The target is the ribosome assembly RNA-binding protein YhbY from Erysipelothrix sp., with the sequence: MILNNQQKKFLKSLGHELRAVVMVGKDGVNPALILNLKQALNAHELVKVSMLNTSPITVNEAAIELASETKSEVVSKVGRVIVLYKQSEKKLIQLPK

The starting design is an 85-residue minibinder with the sequence: SNFEDLDPDLFMKKVREYKPEVMEVAKYQDDYNVAKALARKVVAKMIKGGDEPVFKWLVIMVFDNGYPKAGNILKEVWDELMAQQ

A model of the two together, with the target as the first chain:
């Protein structure tokens, strides 16, 4: 799915209301984390991920890997926090045109 | 459709307006009677305001933040109040 700039800005604003419930820690990006993240994206479409101090990879590396592995879009990357979006078949989040 | 266009600034203003009361429901989610009373108050406001898309997002937000009982209570209350109209 291709998001336009207004849609990305809107999703970023929604992301401010979320807390990070997915963490990248000492094991970095790994299959269990990817499975957990896929399930969260399918259930909620917009998920906030936080990098723990123990992470062996940077926030930039994590954003690329997480988006690639989950086939999601990075809508925000600020400090150690990544917000990912993937529209589900239920289309839970209404996007602006 | 023109009537389905979402105004992002107005939408986010409404989200911020209702969020504190919705989070009170989340805070008390383990006390069903308290949570339901709080939910009835804020959900009634969202219904009166015609804010169903905002309500749906706030339910998603509540689940995504780890408050599933509150999310279910909010949905239950929405359905009850809509049935009374």

The site on the target comprises helical residues F10, S13, L14, E17 and H44, strand residue L46, loop residues L18, R19 and V21, and the C-terminal stretch from L92 to K97. The binder's N-terminal loop lies along that stretch, its first helix faces target residues F10 to E17, and its third helix covers the area around L18 and H44. All structures and binding changes described here come from a computational model of the interface, and none is measured. Each variant is made from the running best, initially the starting design, and is compared with it.

The first variant combines P53A, in the binder's third helix, with Y67L, in the following loop, and is predicted to weaken binding. Position 53 only grazes target Q94 as either proline or alanine, while the leucine gives up the tyrosine's marginal contact with target R19. A backbone hydrogen bond from binder E4 to target Q94 also disappears. These modest changes do not show which mutation is responsible.

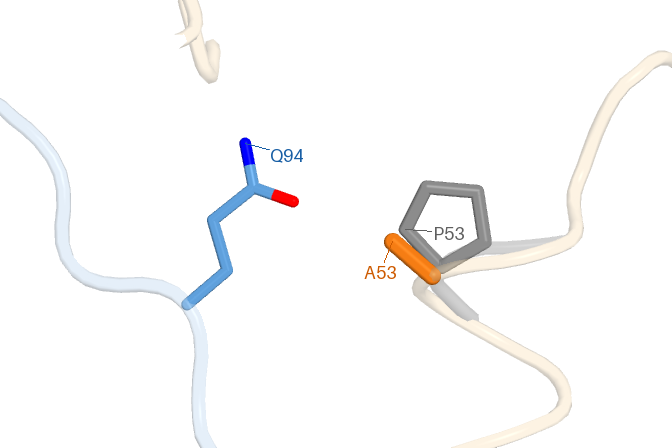
P53A beside target Q94, with the old side chain in gray, the new one in orange and target residues in blue. In every panel, a dashed line is a polar contact in that particular model; a bond that most other predictions lack is treated as absent in the text.

With P8V, in the first helix, the modelled interface deteriorates. The proline rests against target Q6 and P96, whereas the valine variant cannot be placed on the target with confidence. Proline's compact ring and constrained backbone may suit this spot in a way that a branched side chain does not.

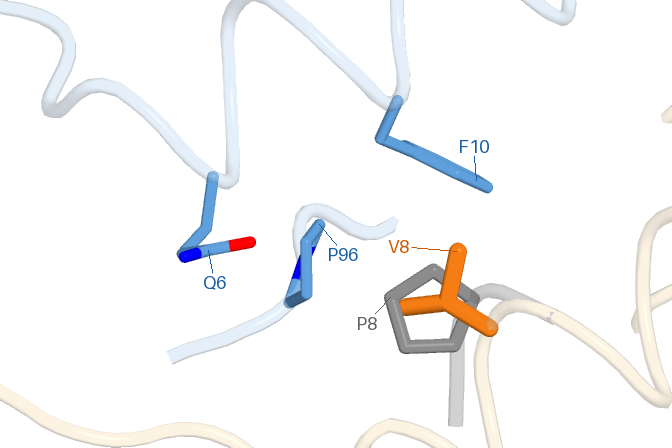
P8V with target Q6, F10 and P96.

W57D, in the third helix, is computed to be strongly unfavorable. The tryptophan occupies a hydrophobic patch formed by target L14, L18, L46 and I93, and with aspartate no reliable binding mode emerges. A short, charged side chain would probably leave the patch uncovered and be costly to bury among these residues.

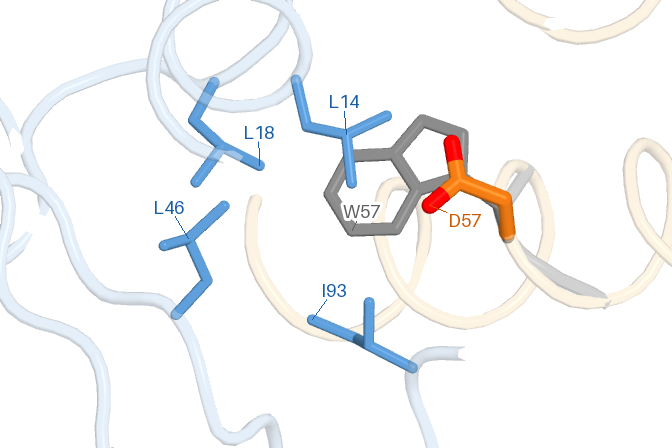
W57D with target L14, L18, L46 and I93, the variant laid onto the earlier design's pose.

The N-terminal loop mutation D5Q is expected to give a weaker binder. The aspartate forms a salt bridge with target K97, while the neutral glutamine merely brushes target Q94, and the backbone hydrogen bond of binder E4 is again absent. Loss of the charge pair is a plausible cause.

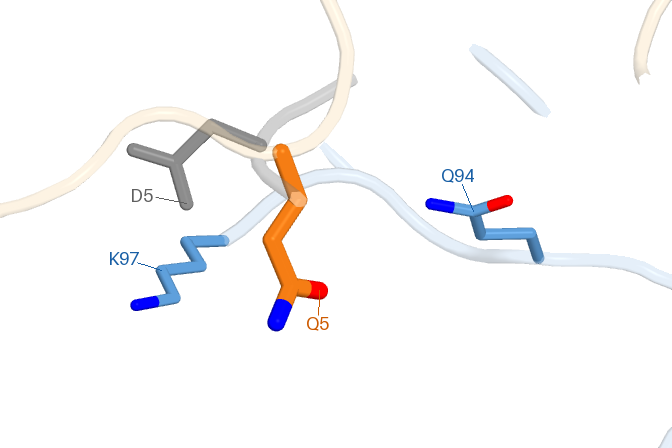
D5Q with target Q94 and K97.

W57F is predicted to strengthen binding greatly, and this variant becomes the running best. Phenylalanine keeps the contacts with target L14 and L18, gives up L46 and I93, and now meets E17. Elsewhere, binder I60 reaches target I93 and binder P8 reaches target F10, although binder E4 loses its hydrogen bond. Taken with the aspartate result, this suggests that the patch needs a hydrophobic group, and that the smaller ring lets neighboring residues settle more closely.

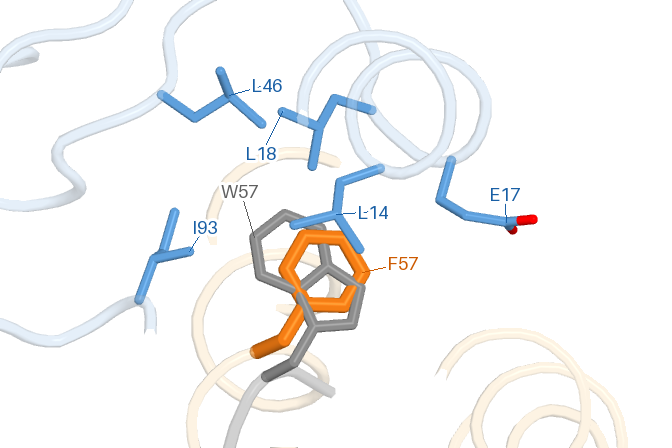
W57F with target L14, E17, L18, L46 and I93.

When F3E in the N-terminal loop is paired with F63H in the third helix, the modelled interface deteriorates sharply. In the running best, binder F3 lies against target K97 and binder F63 against target H44; the variant has no dependable placement. Both mutations replace a hydrophobic ring with a polar group, and their effects cannot be separated.

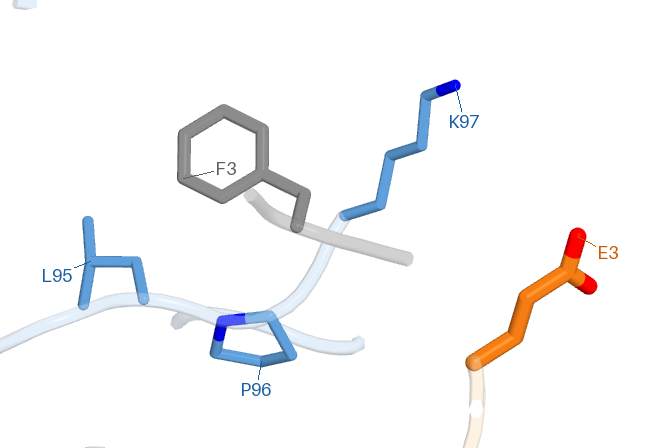
F3E with target L95, P96 and K97, the variant laid onto the earlier design's pose.

L6A, also in the N-terminal loop, is expected to make a much weaker binder. The leucine sits among target F10, Q94 and P96, bridging a helix and the C-terminal stretch. Alanine retains only a faint contact with P96, so the lost hydrophobic bulk probably accounts for the decline.

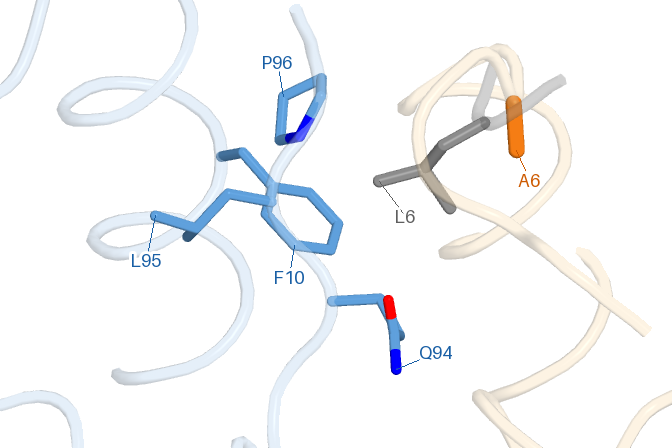
L6A with target F10, Q94, L95 and P96.

P8M is computed to be highly unfavorable. The proline here contacts target Q6, F10 and P96, and replacing it with methionine leaves the binding mode uncertain. As with valine, a hydrophobic side chain is apparently not enough to stand in for the ring.

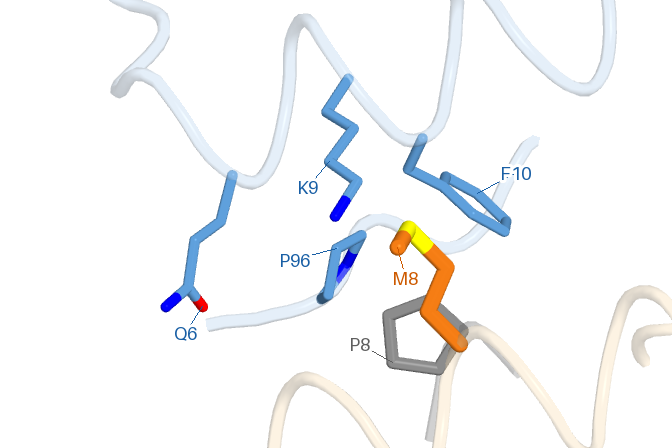
P8M with target Q6, K9, F10 and P96.

F11Y, in the first helix, leaves predicted binding essentially unchanged, and the running best is retained. Both rings lie against target F10 and L14, though binder P8 loses its contact with target Q6. The added hydroxyl seems to be accommodated without finding a partner.

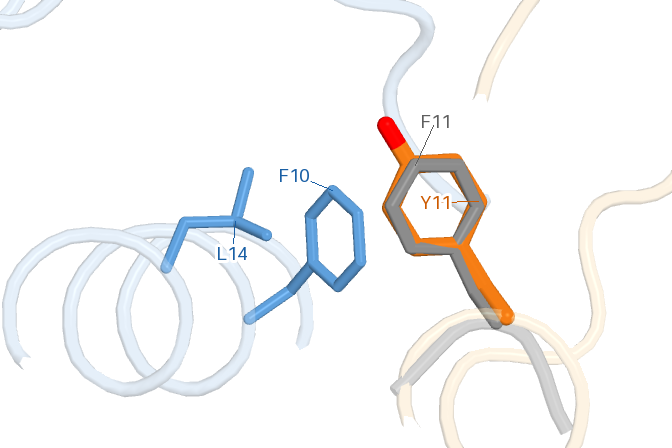
F11Y with target F10 and L14.

Two first-helix mutations, M12I and K19R, are together predicted to weaken binding. Isoleucine keeps the methionine's contact with target S13 but exchanges L14 for F10. Arginine preserves the lysine's salt bridge to target E17, and binder R16 forms another with the same glutamate. The extra charge pairing thus brings no net benefit, and the contacts do not identify the source of the loss.

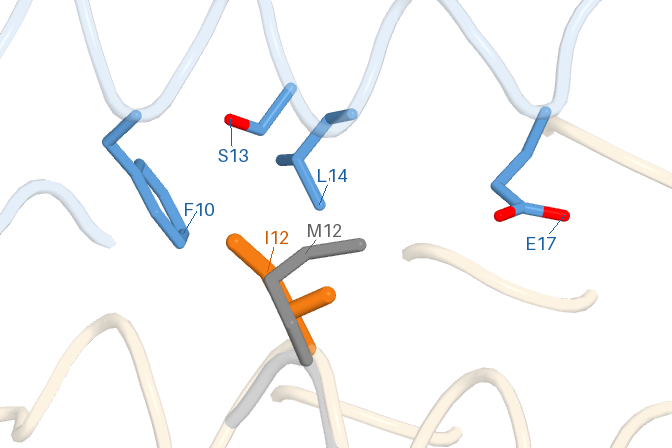
M12I with target F10, S13, L14 and E17.

With V15Y in the first helix and K75E in the fourth, the modelled interface improves, and both mutations pass into the running best. Valine simply rests against target E17, whereas tyrosine also forms a hydrogen bond with it. Position 75 has no persistent contact with the target in either form. Meanwhile binder M12 draws away from target S13 and L14, and binder M61 from target E17. The new hydrogen bond is an attractive explanation, but the tyrosine is not tested alone, and an indirect effect of the charge reversal remains possible.

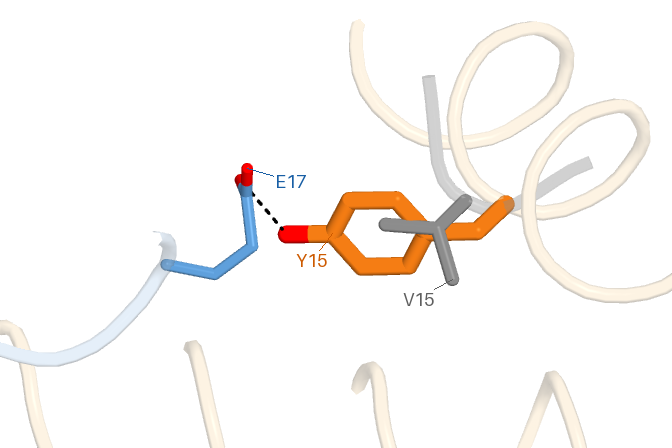
V15Y with target E17.

P8G is expected to produce a weaker binder. Glycine keeps only tenuous contact with target F10 and P96, against which the proline fits closely. Since smaller, branched and longer replacements all fare worse, proline's particular shape and rigidity appear to matter more than size alone.

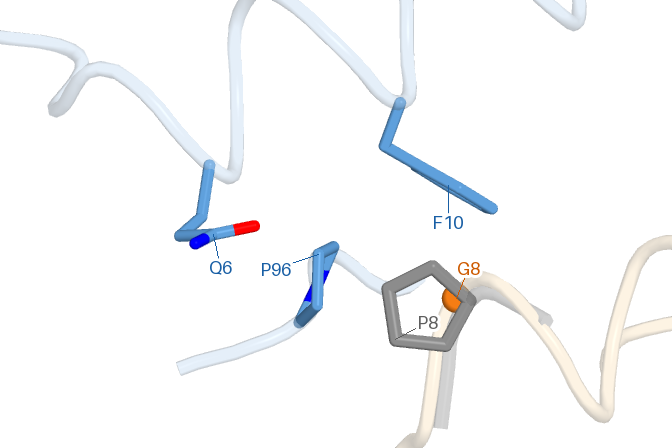
P8G with target Q6, F10 and P96.

D64V, in the third helix, is computed to be favorable and is carried into the running best. At this stage the aspartate contacts target L18 and hydrogen bonds to the backbone of target R19. Valine nestles against both L18 and H44, and hydrogen bonds to R19 through its own backbone. Nearby, binder M61 gains contact with target L18 and binder F63 with target H44, while binder N65 trades its packing against target R19 for a hydrogen bond to that residue's backbone. A compact nonpolar group probably suits the leucine's surroundings better than a carboxylate and lets the helix sit more snugly.

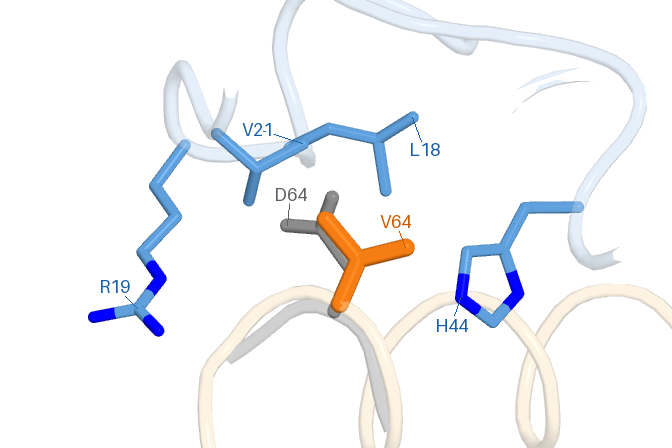
D64V with target L18, R19, V21 and H44.

K19M makes no appreciable difference to predicted binding and is not kept. The lysine's salt bridge with target E17 is lost, and methionine makes no lasting contact in its place. The bridge seems to contribute little, perhaps because binder Y15 already engages the glutamate.

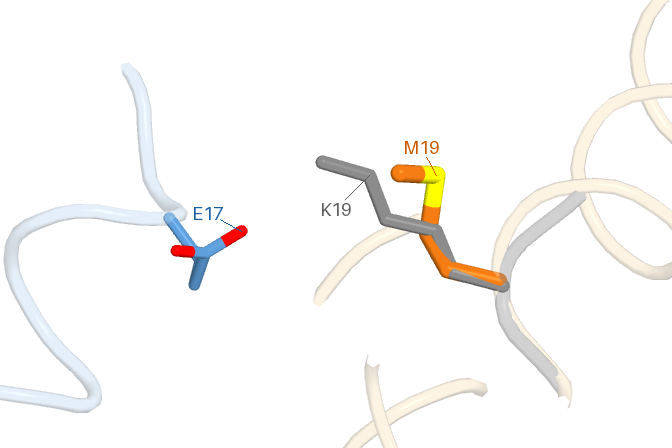
K19M with target E17.

The third-helix mutation K56R is computed to be neutral, so lysine stays. Lysine leans on target L92, and arginine, with the same charge, only skims it. This contact appears to be peripheral.

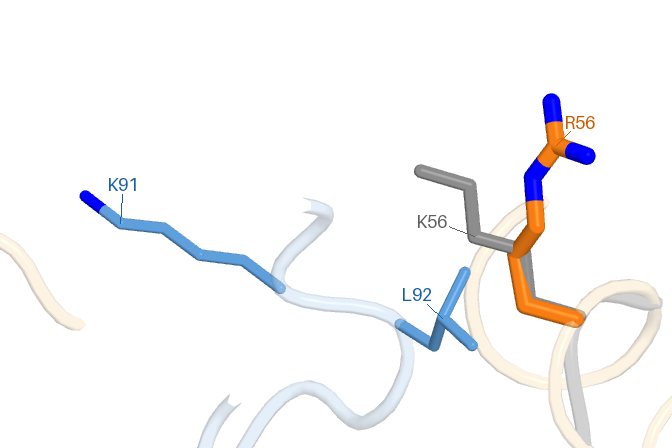
K56R with target K91 and L92.

With F3Y the modelled interface holds about level, and the running best stands. The phenylalanine by now makes only slight contact with target Q94, and the tyrosine forms a hydrogen bond to that residue through its backbone. A bond so near the binder's terminus may be too mobile to add much.

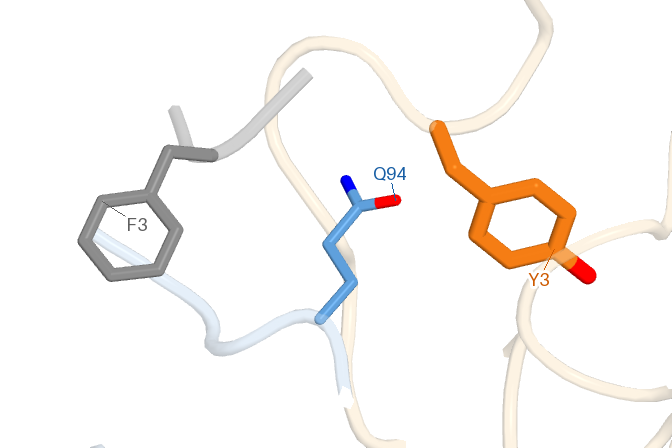
F3Y with target Q94, the old binder laid onto the new pose.

M12K is expected to bind about as well as the running best, which it does not replace. The methionine is only loosely associated with target S13 and L14, and lysine hydrogen bonds to S13. The position appears to tolerate a charge, but gains nothing evident from the new bond.

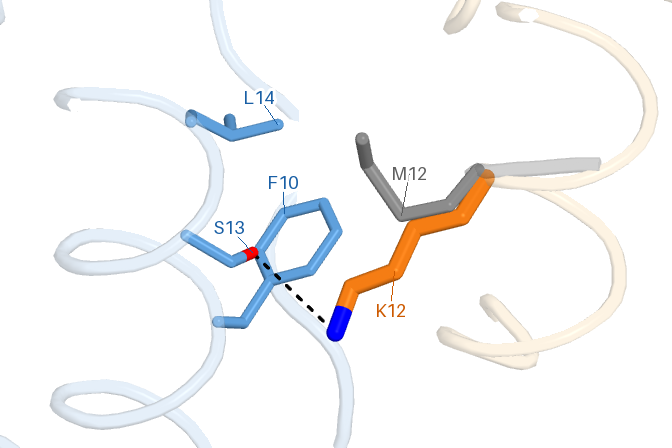
M12K with target F10, S13 and L14.

V64Y is predicted to weaken binding substantially. Tyrosine retains target L18 and H44 and extends to V21 and V47. However, the backbone hydrogen bond from position 64 to target R19 is lost, as are the bond from binder N65 to the R19 backbone and the contact of binder M61 with target L18. The large ring probably displaces the end of the helix, disrupting the close fit that valine allows.

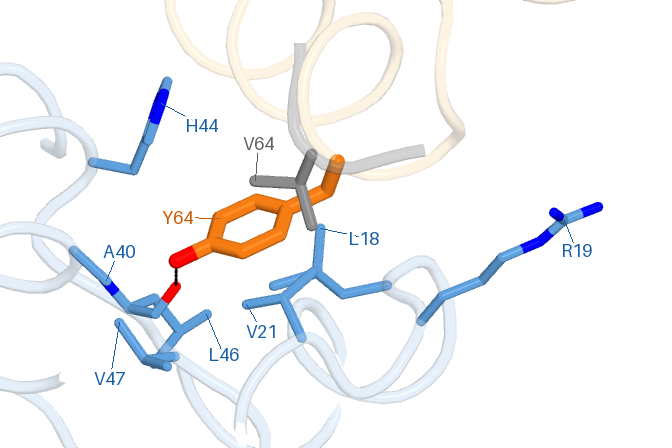
V64Y with target L18, R19, V21, A40, H44, L46 and V47.

K19I has little effect on the modelled interface and is not adopted. Like methionine, isoleucine gives up the salt bridge with target E17 and stays clear of the target, which supports the view that this charge pair is dispensable.

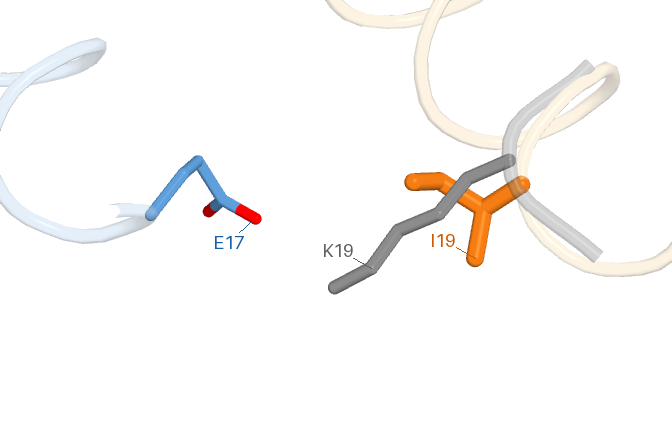
K19I with target E17.

The best design overall carries V15Y, W57F, D64V and K75E. Its interface is modelled with confidence, and it is predicted to bind much more strongly than the starting design. Its sequence is: SNFEDLDPDLFMKKYREYKPEVMEVAKYQDDYNVAKALARKVVAKMIKGGDEPVFKFLVIMVFVNGYPKAGNILEEVWDELMAQQ

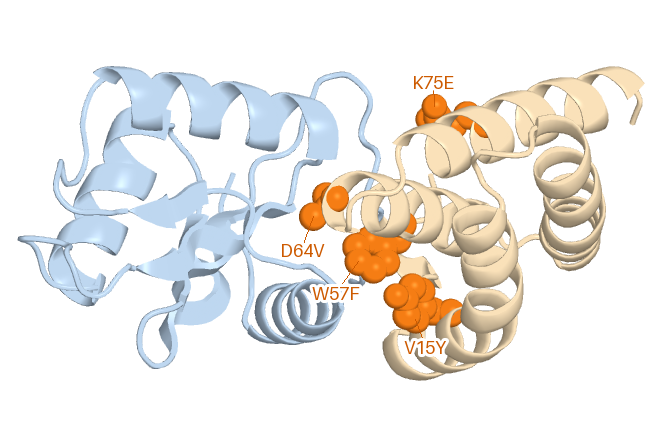
The final complex, with the target in pale blue, the binder in pale orange and the side chains that differ from the start as orange spheres.

The predictions favor a binder that covers this target's hydrophobic surface with side chains of well-matched size. On the third helix, position 57 does best with phenylalanine against target L14 and L18, and position 64 with a compact nonpolar residue such as valine against target L18 and H44. Binder I60, M61 and F63 surround these contacts, and N65 hydrogen bonds to the backbone of target E17 and R19. Near the binder's N-terminus, the predictions favor leucine at 6 and proline at 8 against target F10 and P96, and accept either phenylalanine or tyrosine at 11. Tyrosine at 15 offers a hydrogen bond to target E17, although its benefit is seen only together with K75E.

Binder positions 3, 12, 19 and 56 tolerate the single mutations tried in the later designs, and added polar contacts at 3 and 12 bring no predicted gain. Aspartate at 5 is preferred to glutamine in the starting design, though its salt bridge is not among the final contacts. The changes to avoid, by these predictions, are an acidic residue at 57, a bulky ring at 64, shortening the leucine at 6, replacing the proline at 8, and making positions 3 and 63 polar together.